The starting design is a nanobody that sits across two parts of its target, a DUF4377 domain-containing protein from Myroides. All structures and binding outcomes described here come from computation, and none has been measured.

Target: MKNYLITTSVFVAMLASCSTSDDNNTITTKEMNVEVQPYVVMMSPGPFSGTQEIPHLVLIEEKTNKKHYTPGIEGFDYKEGTKYKLRVKFTLDKSIMDSGGTYKLIKIIK

Starting nanobody: QVQLVESGGGLVQAGGSLRLSCAASGSTDDIATMGWYRQAPGKQRELVAAINYVGRTKYADSVKGRFTLSRDNAKNTVYLQMNSLKPEDTAVYYCNVRSENPYWGQGTQVTVSS

Here is the predicted structure of the unmutated complex.
């Protein structure tokens, strides 16, 4: 009697354990409220992107007062001269070359 | 936020070696890229070498084969081994780290005499 079904059951258990690999040591995510400043700062996006400076938005994290600099927020049409309050999803992948993180709009607070 | 402490600069004869170190402290959990830039008198600051969290590197063409960059993620420290030094390597060397924004060291002088 050959029990090929036992092999199939072990294979299904292995698939279930793979669902958690996205949050390893190289990727972090968090949601945060930020105040987007009405001005931009010219800076380089990093050593692997060349030396040209490009405009960066200035975000002040509400709970920590930590400053973030980003070329843009996905889903958000920034207008220089306006101060905004947003909720954003911040994702940092330390395995990419010029990672300063990415910012995605969740909602405009005001 | 992030404080940088640089060490290992100095005066060395051509053909010699130096090892630069830069230790990051403070809010270090999100440091992705570490590296070194240099600026000689009358010149613009230029990239020397950069290394990301998983060990991928970039070197300036002028230092390839002579300089080796490494990092110790547990210590948040980056090292630049500089071999076969030339007078043209004379500059102030600046540690740079990148997380949500760039941070710079105060610079360490490297002088290579002929």
């Amino acid at each position: 009697m050959k029990n090929y079904l036992i092999t199939t059951s072990v294979f299904v258990a292995m698939l279930a354990s793979c669902s958690t690999s996205d949050d390893n040591n190289t990727i972090t995510t968090k949601e945060m409220n930020v105040e987007v400043q009405p001005y931009v700062v010219m800076m380089s996006p990093g050593p692997f992107s060349g030396t040209q400076e490009i405009p960066h938005l200035v975000l002040i994290e509400e709970k920590t007062n930590k400053k973030h600099y980003t070329p843009g927020i996905e889903g958000f049409d920034y207008k220089e001269g306006t101060k905004y309050k947003l909720r954003v999803k911040f994702t940092l992948d330390k395995s990419i070359m010029d990672s300063g993180g990415t910012y995605k709009l969740i909602k405009i607070i005001k | 936020q992030v404080q940088l402490v640089e060490s290992g600069g100095g005066l060395v004869q051509a053909g010699g070696s130096l090892r630069l170190s830069c230790a990051a402290s403070g809010s270090t959990d999100d440091i992705a890229t570490m590296g070194w830039y240099r600026q000689a008198p009358g010149k613009q600051r230029e990239l020397v070498a950069a290394i990301n969290y998983v060990g991928r590197t970039k070197y300036a063409d002028s230092v390839k084969g002579r300089f080796t960059l490494s990092r110790d993620n547990a210590k948040n420290t980056v090292y630049l081994q500089m071999n076969s030094l030339k007078p043209e390597d004379t500059a102030v060397y600046y540690c740079n780290v990148r997380s949500e924004n760039p941070y710079w060291g105060q610079g360490t002088q490297v002088t290579v005499s002929s």

Residues are numbered sequentially along each chain, without an antibody numbering scheme. The binder's CDR1 and CDR2 lie along the target's L92 to M97 stretch and its loop at P47 and F48. In CDR3, binder E100 forms a salt bridge with target K66, N101 hydrogen-bonds to the backbone of target K67, and P102 rests on target M43.

If you make T57G and S99D in this binder, predicted binding stays about the same. The new aspartate forms a salt bridge with target K66, while position 57 only grazes target F48 with either side chain. An added charge pair does not guarantee a gain, and the starting design stays.

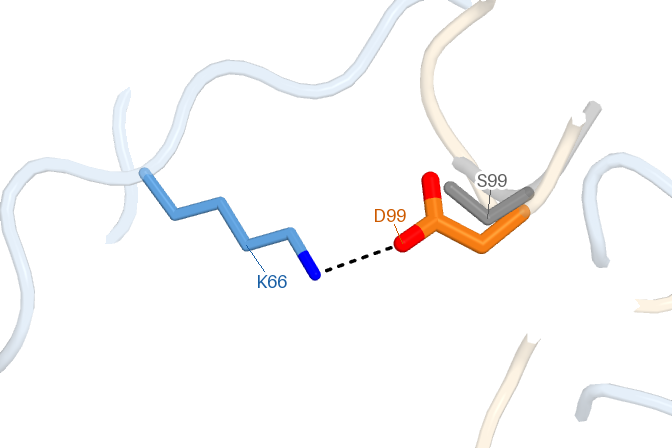
S99D near target K66, with the old side chain gray, the new one orange and target residues blue, as in every close-up. Dashes in these pictures mark polar contacts in a single prediction; the text follows the consensus of the predictions, so the two can differ.

Engineered into the starting design, D30E and Y53S loosen predicted binding. Binder D30 originally leans on target L92, and Y53 on target T26 and K94. The variant has no reliable placement, so losing the aromatic surface is only a possible cause.

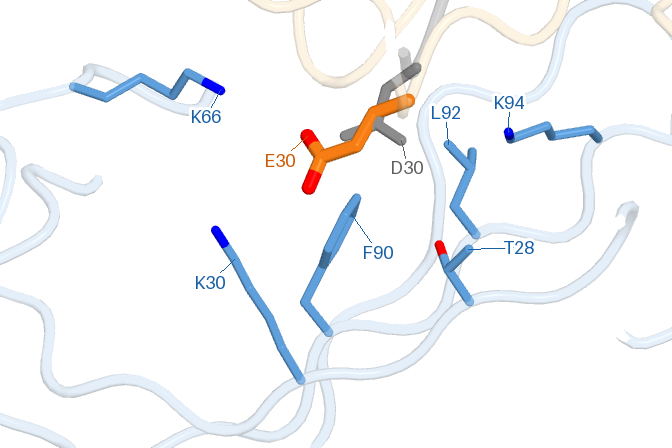
D30E among target T28, K66, L92 and K94.

Following S99D and P102Y, the complex shows greatly improved predicted binding. D99 again pairs with target K66. Where proline reached only target M43, tyrosine spreads along M43 to P47 and hydrogen-bonds to the S44 backbone. The binder shifts, giving up some contacts while D30 gains a salt bridge to target K94 and T33 a hydrogen bond to the target's D98 backbone. The tyrosine plausibly matters, since its broad ring suits a loop with proline and exposed backbone, but it is not tested alone. Both mutations are carried forward.

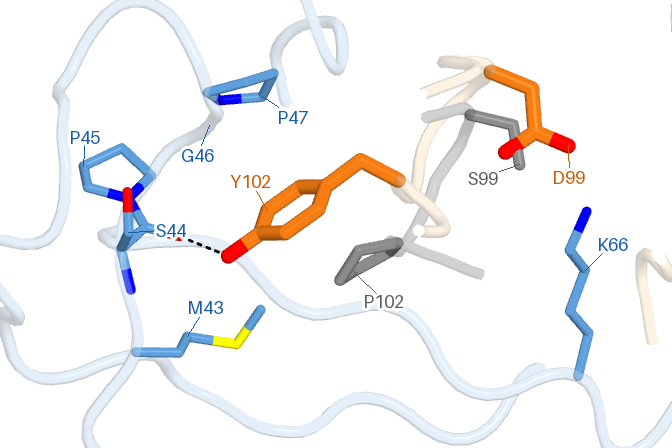
P102Y and S99D with target M43 to P47 and K66.

With T57R and K58R in place, the binder is predicted to underperform the best design so far. R57 finds no lasting partner, and R58 lies against target F48 much as lysine does. The arginines add no new contact, and the salt bridge from binder D30 to target K94 disappears.

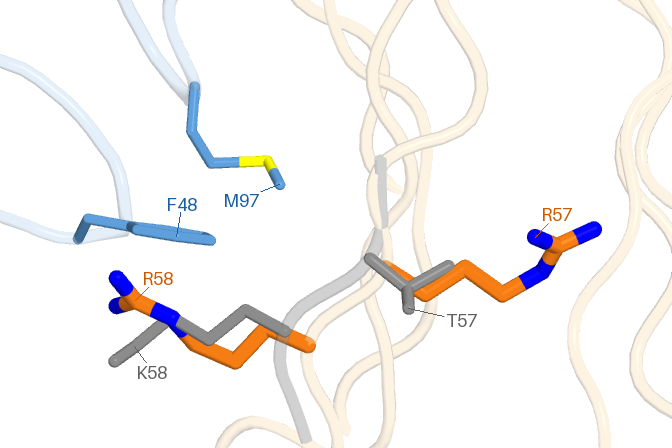
K58R and T57R beside target F48 and M97.

After D30T and Y53F, predicted affinity is much lower. Threonine cannot keep the salt bridge to target K94 and makes a backbone hydrogen bond instead. Phenylalanine still covers K94 and also reaches target T26, but binder T33 loses target D98. These lost polar contacts may explain the drop.

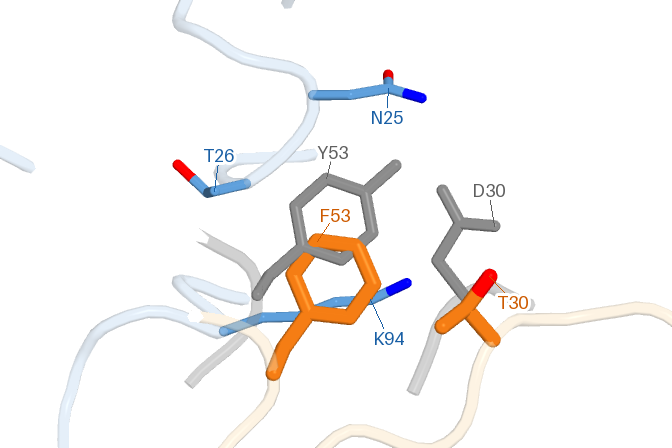
Y53F and D30T with target N25, T26 and K94.

Given E100P and Y102A, binding is expected to be greatly diminished. Proline stays against target H68 and F90 and gains a backbone hydrogen bond with Y69, but forfeits the K66 salt bridge. Alanine is too short to cover the target's M43 to P47 loop, and the binder shifts.

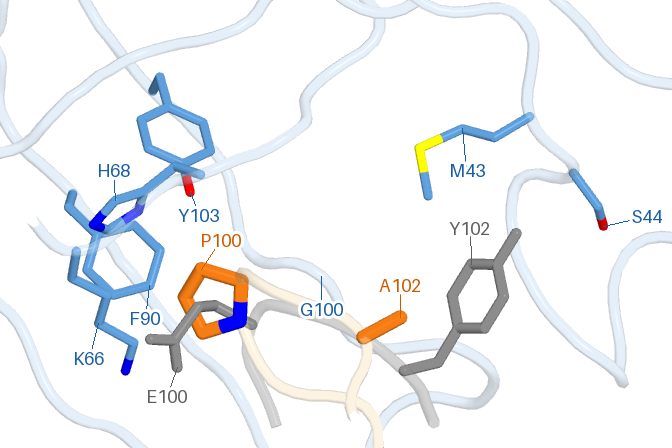
E100P and Y102A with target M43, S44, K66, H68 and F90.

If you make N52K and K58F, predicted binding falls sharply. In the best design so far, binder N52 hydrogen-bonds to the target's S95 backbone and touches M97, while K58 lies against target F48. The variant cannot be positioned with confidence, leaving no contacts to explain the fall.

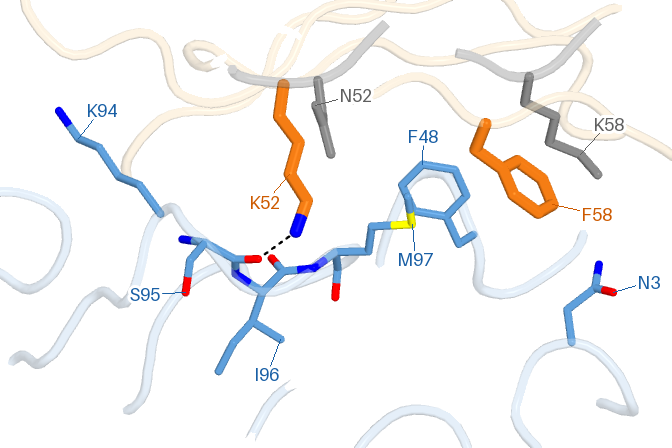
N52K and K58F near target F48 and K94 to M97.

Engineered into the best design so far, N52R and Y102M greatly weaken predicted binding. Arginine trades the target's S95 backbone for that of I96, touches F48 and forms a salt bridge with D98. Methionine only brushes target M43, and the binder moves. Arginine's new contacts apparently cannot offset what the pair gives up.

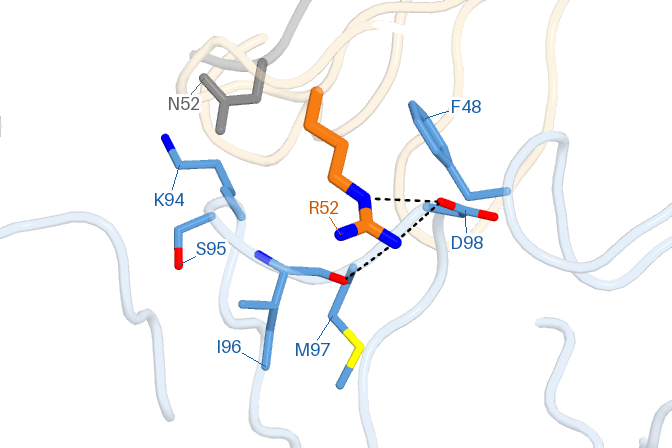
N52R with target F48 and K94 to D98.

Following Y53H and N101M, the complex shows severely impaired predicted binding. Methionine lacks the amide of N101, the binder residue that hydrogen-bonds to the target's K67 backbone, and histidine offers target K94 a smaller ring. The modelled placement is too uncertain to say which matters.

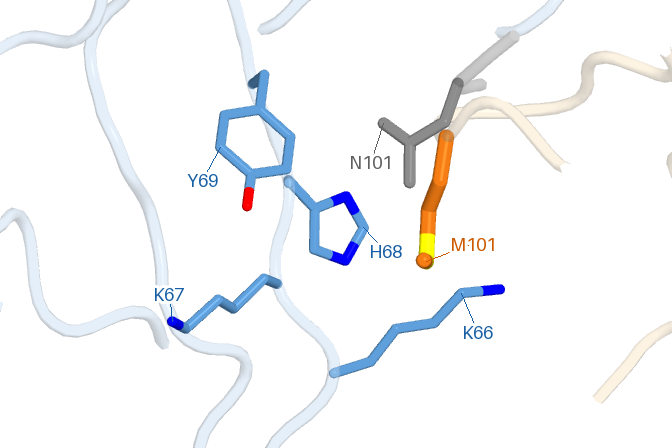
N101M beside target K66 to Y69.

With D30T and N101P in place, the binder is predicted to fall far short of the best design so far. T30 exchanges the salt bridge with target K94 for a hydrogen bond to K66. Proline, which has no hydrogen-bond donor, loses the target's K67 backbone and settles against M43 and Y69 as the binder shifts.

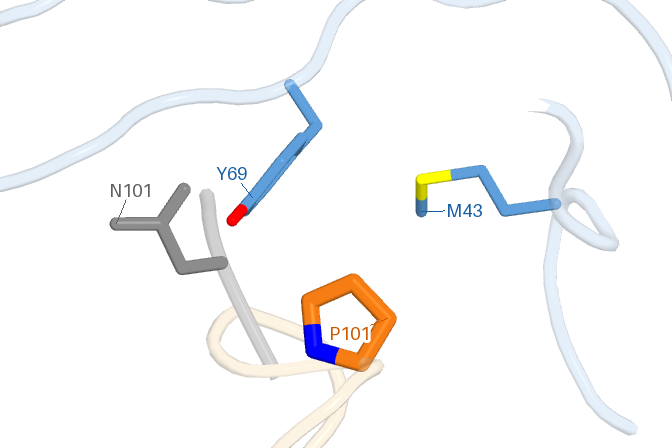
N101P near target M43 and Y69, with the old binder laid onto the new pose.

After Y53S and Y102D, predicted affinity is far lower. Two binder rings, one on target K94 and one along the M43 to P47 loop, give way to small polar groups. Lost contact surface is a reasonable guess, although no dependable pose emerges.

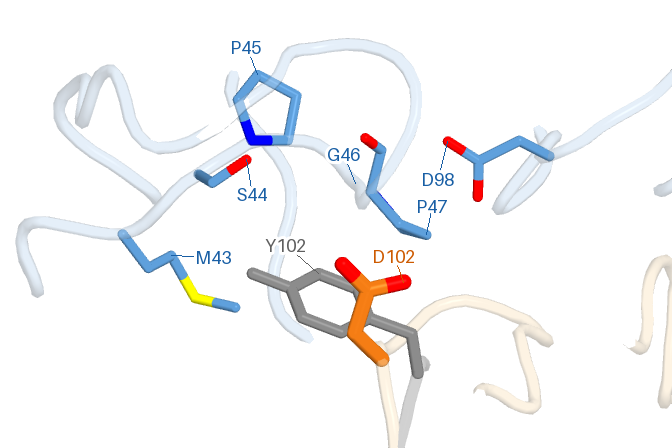
Y102D with target M43 to P47 and D98, the variant laid onto the earlier design's pose.

Given R56K and D99S, binding is expected to be diminished. K56 sits more closely against target M97, but serine gives up the salt bridge to target K66. The binder shifts, and its D30 and T33 lose target K94 and D98. This hints that D99 helps alongside Y102, though R56K clouds the comparison.

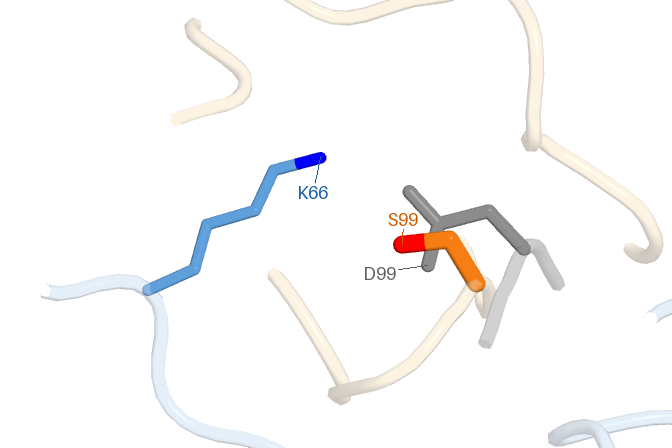
D99S beside target K66.

If you make Y53F and N101F, predicted binding goes down steeply. The binder loses a hydroxyl at 53, and a bulky ring replaces the small amide beside target K67. Any structural explanation is tentative because the variant's position is unresolved.

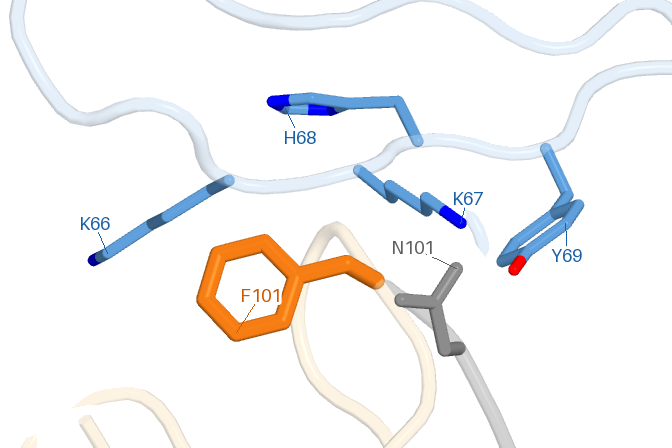
N101F beside target K66 to Y69.

Engineered into the best design so far, R56Q and N101Y greatly loosen predicted binding. Q56 leans on target M97. Y101 hydrogen-bonds to target E61 and touches K66 and H68, but the K67 backbone bond goes, as do the links from binder D30 and T33 to target K94 and D98. A large residue here may be hard to fit without disturbing CDR1.

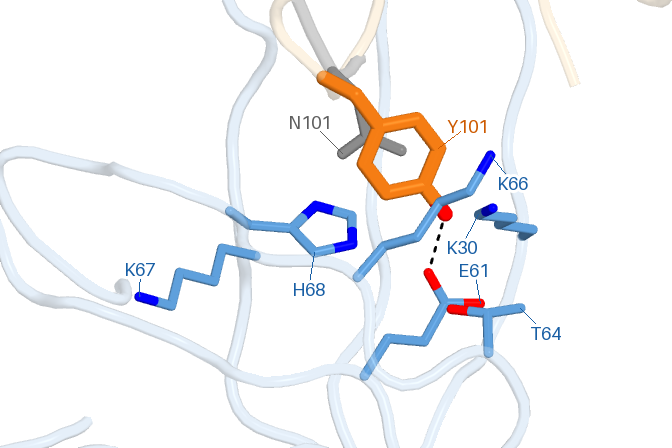
N101Y with target E61 and K66 to H68, the old binder laid onto the new pose.

Following A32G and R98E, the complex shows improved predicted binding. Glycine largely withdraws from target K94, and binder Y53 gains a backbone-to-backbone hydrogen bond with that residue, perhaps because there is more room. Binder R98 had a salt bridge with target D98 and a hydrogen bond to the P45 backbone. E98 instead touches target L92 and hydrogen-bonds to the backbone of target S99 and G100. These bonds may compensate for placing like charges together beside target D98 and for losing binder D30's salt bridge. Neither mutation can be credited alone, and both are carried forward.

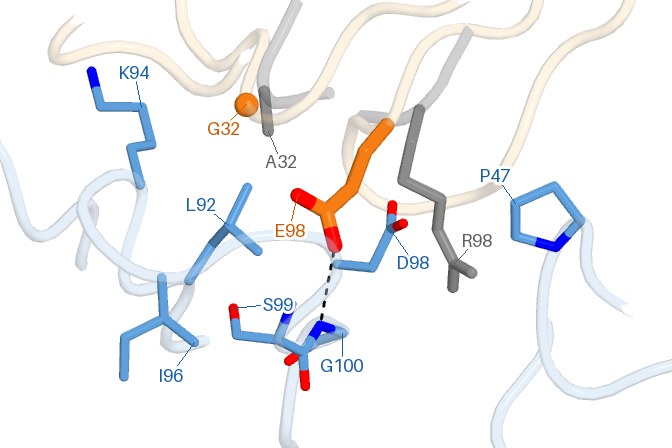
R98E and A32G with target L92, K94, D98, S99 and G100.

With N52Q and Y102R in place, the binder is predicted to underperform the best design so far. The longer glutamine bonds to the target's I96 backbone instead of S95. Y102, which by now covers target G46, P47 and D98, gives way to an arginine that touches M43 and hydrogen-bonds to target S44 and S99. The binder shifts, and the new bonds seem not to replace the old fit.

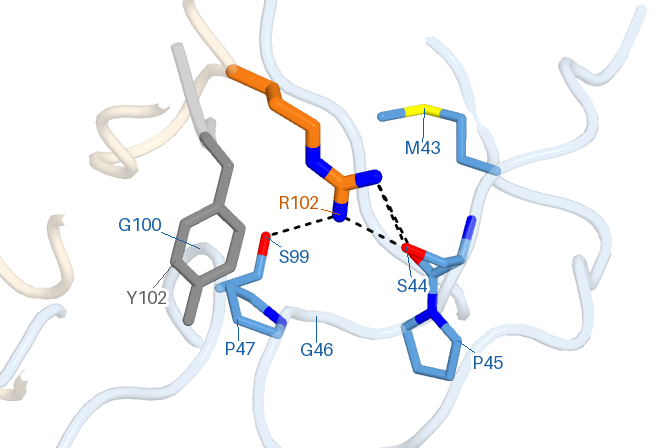
Y102R with target M43 to P47, S99 and G100.

The best design overall comes from round 15. It carries A32G, R98E, S99D and P102Y, has a confidently modelled interface, and is predicted to bind far better than the start.

Final nanobody: QVQLVESGGGLVQAGGSLRLSCAASGSTDDIGTMGWYRQAPGKQRELVAAINYVGRTKYADSVKGRFTLSRDNAKNTVYLQMNSLKPEDTAVYYCNVEDENYYWGQGTQVTVSS

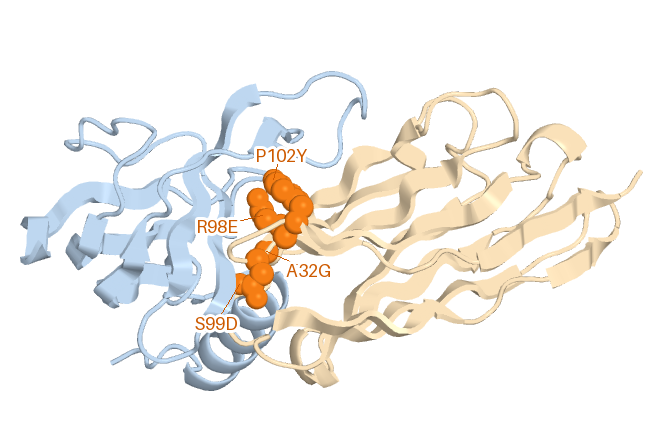
The final complex, with the target pale blue, the binder pale orange and side chains that differ from the start as orange spheres.

The predictions favor a binder that combines ring contacts with hydrogen bonds to the target's backbone, though paired mutations make each preference an inference. They favor tyrosine at 102 over target G46 and P47, with binder Y37 and W104 also meeting P47, and tyrosine at 53 against target K94. Compact asparagines suit 52 and 101, bonding to the backbone at target S95 and at K67 and Y69. Binder T33 holds target D98, D30 rests on target T28, and E100 pairs with target K66 while lying against H68 and F90. Glycine at 32 and glutamate at 98 are favored together. So is aspartate at 99 with Y102, although its salt bridge is not among the final contacts.

The predictions discourage replacing either tyrosine, putting longer residues at 52, putting bulky residues or proline at 101, and removing the acids at 30 and 100. Above all, they argue against gaining a new contact at the expense of the backbone bonds already in place.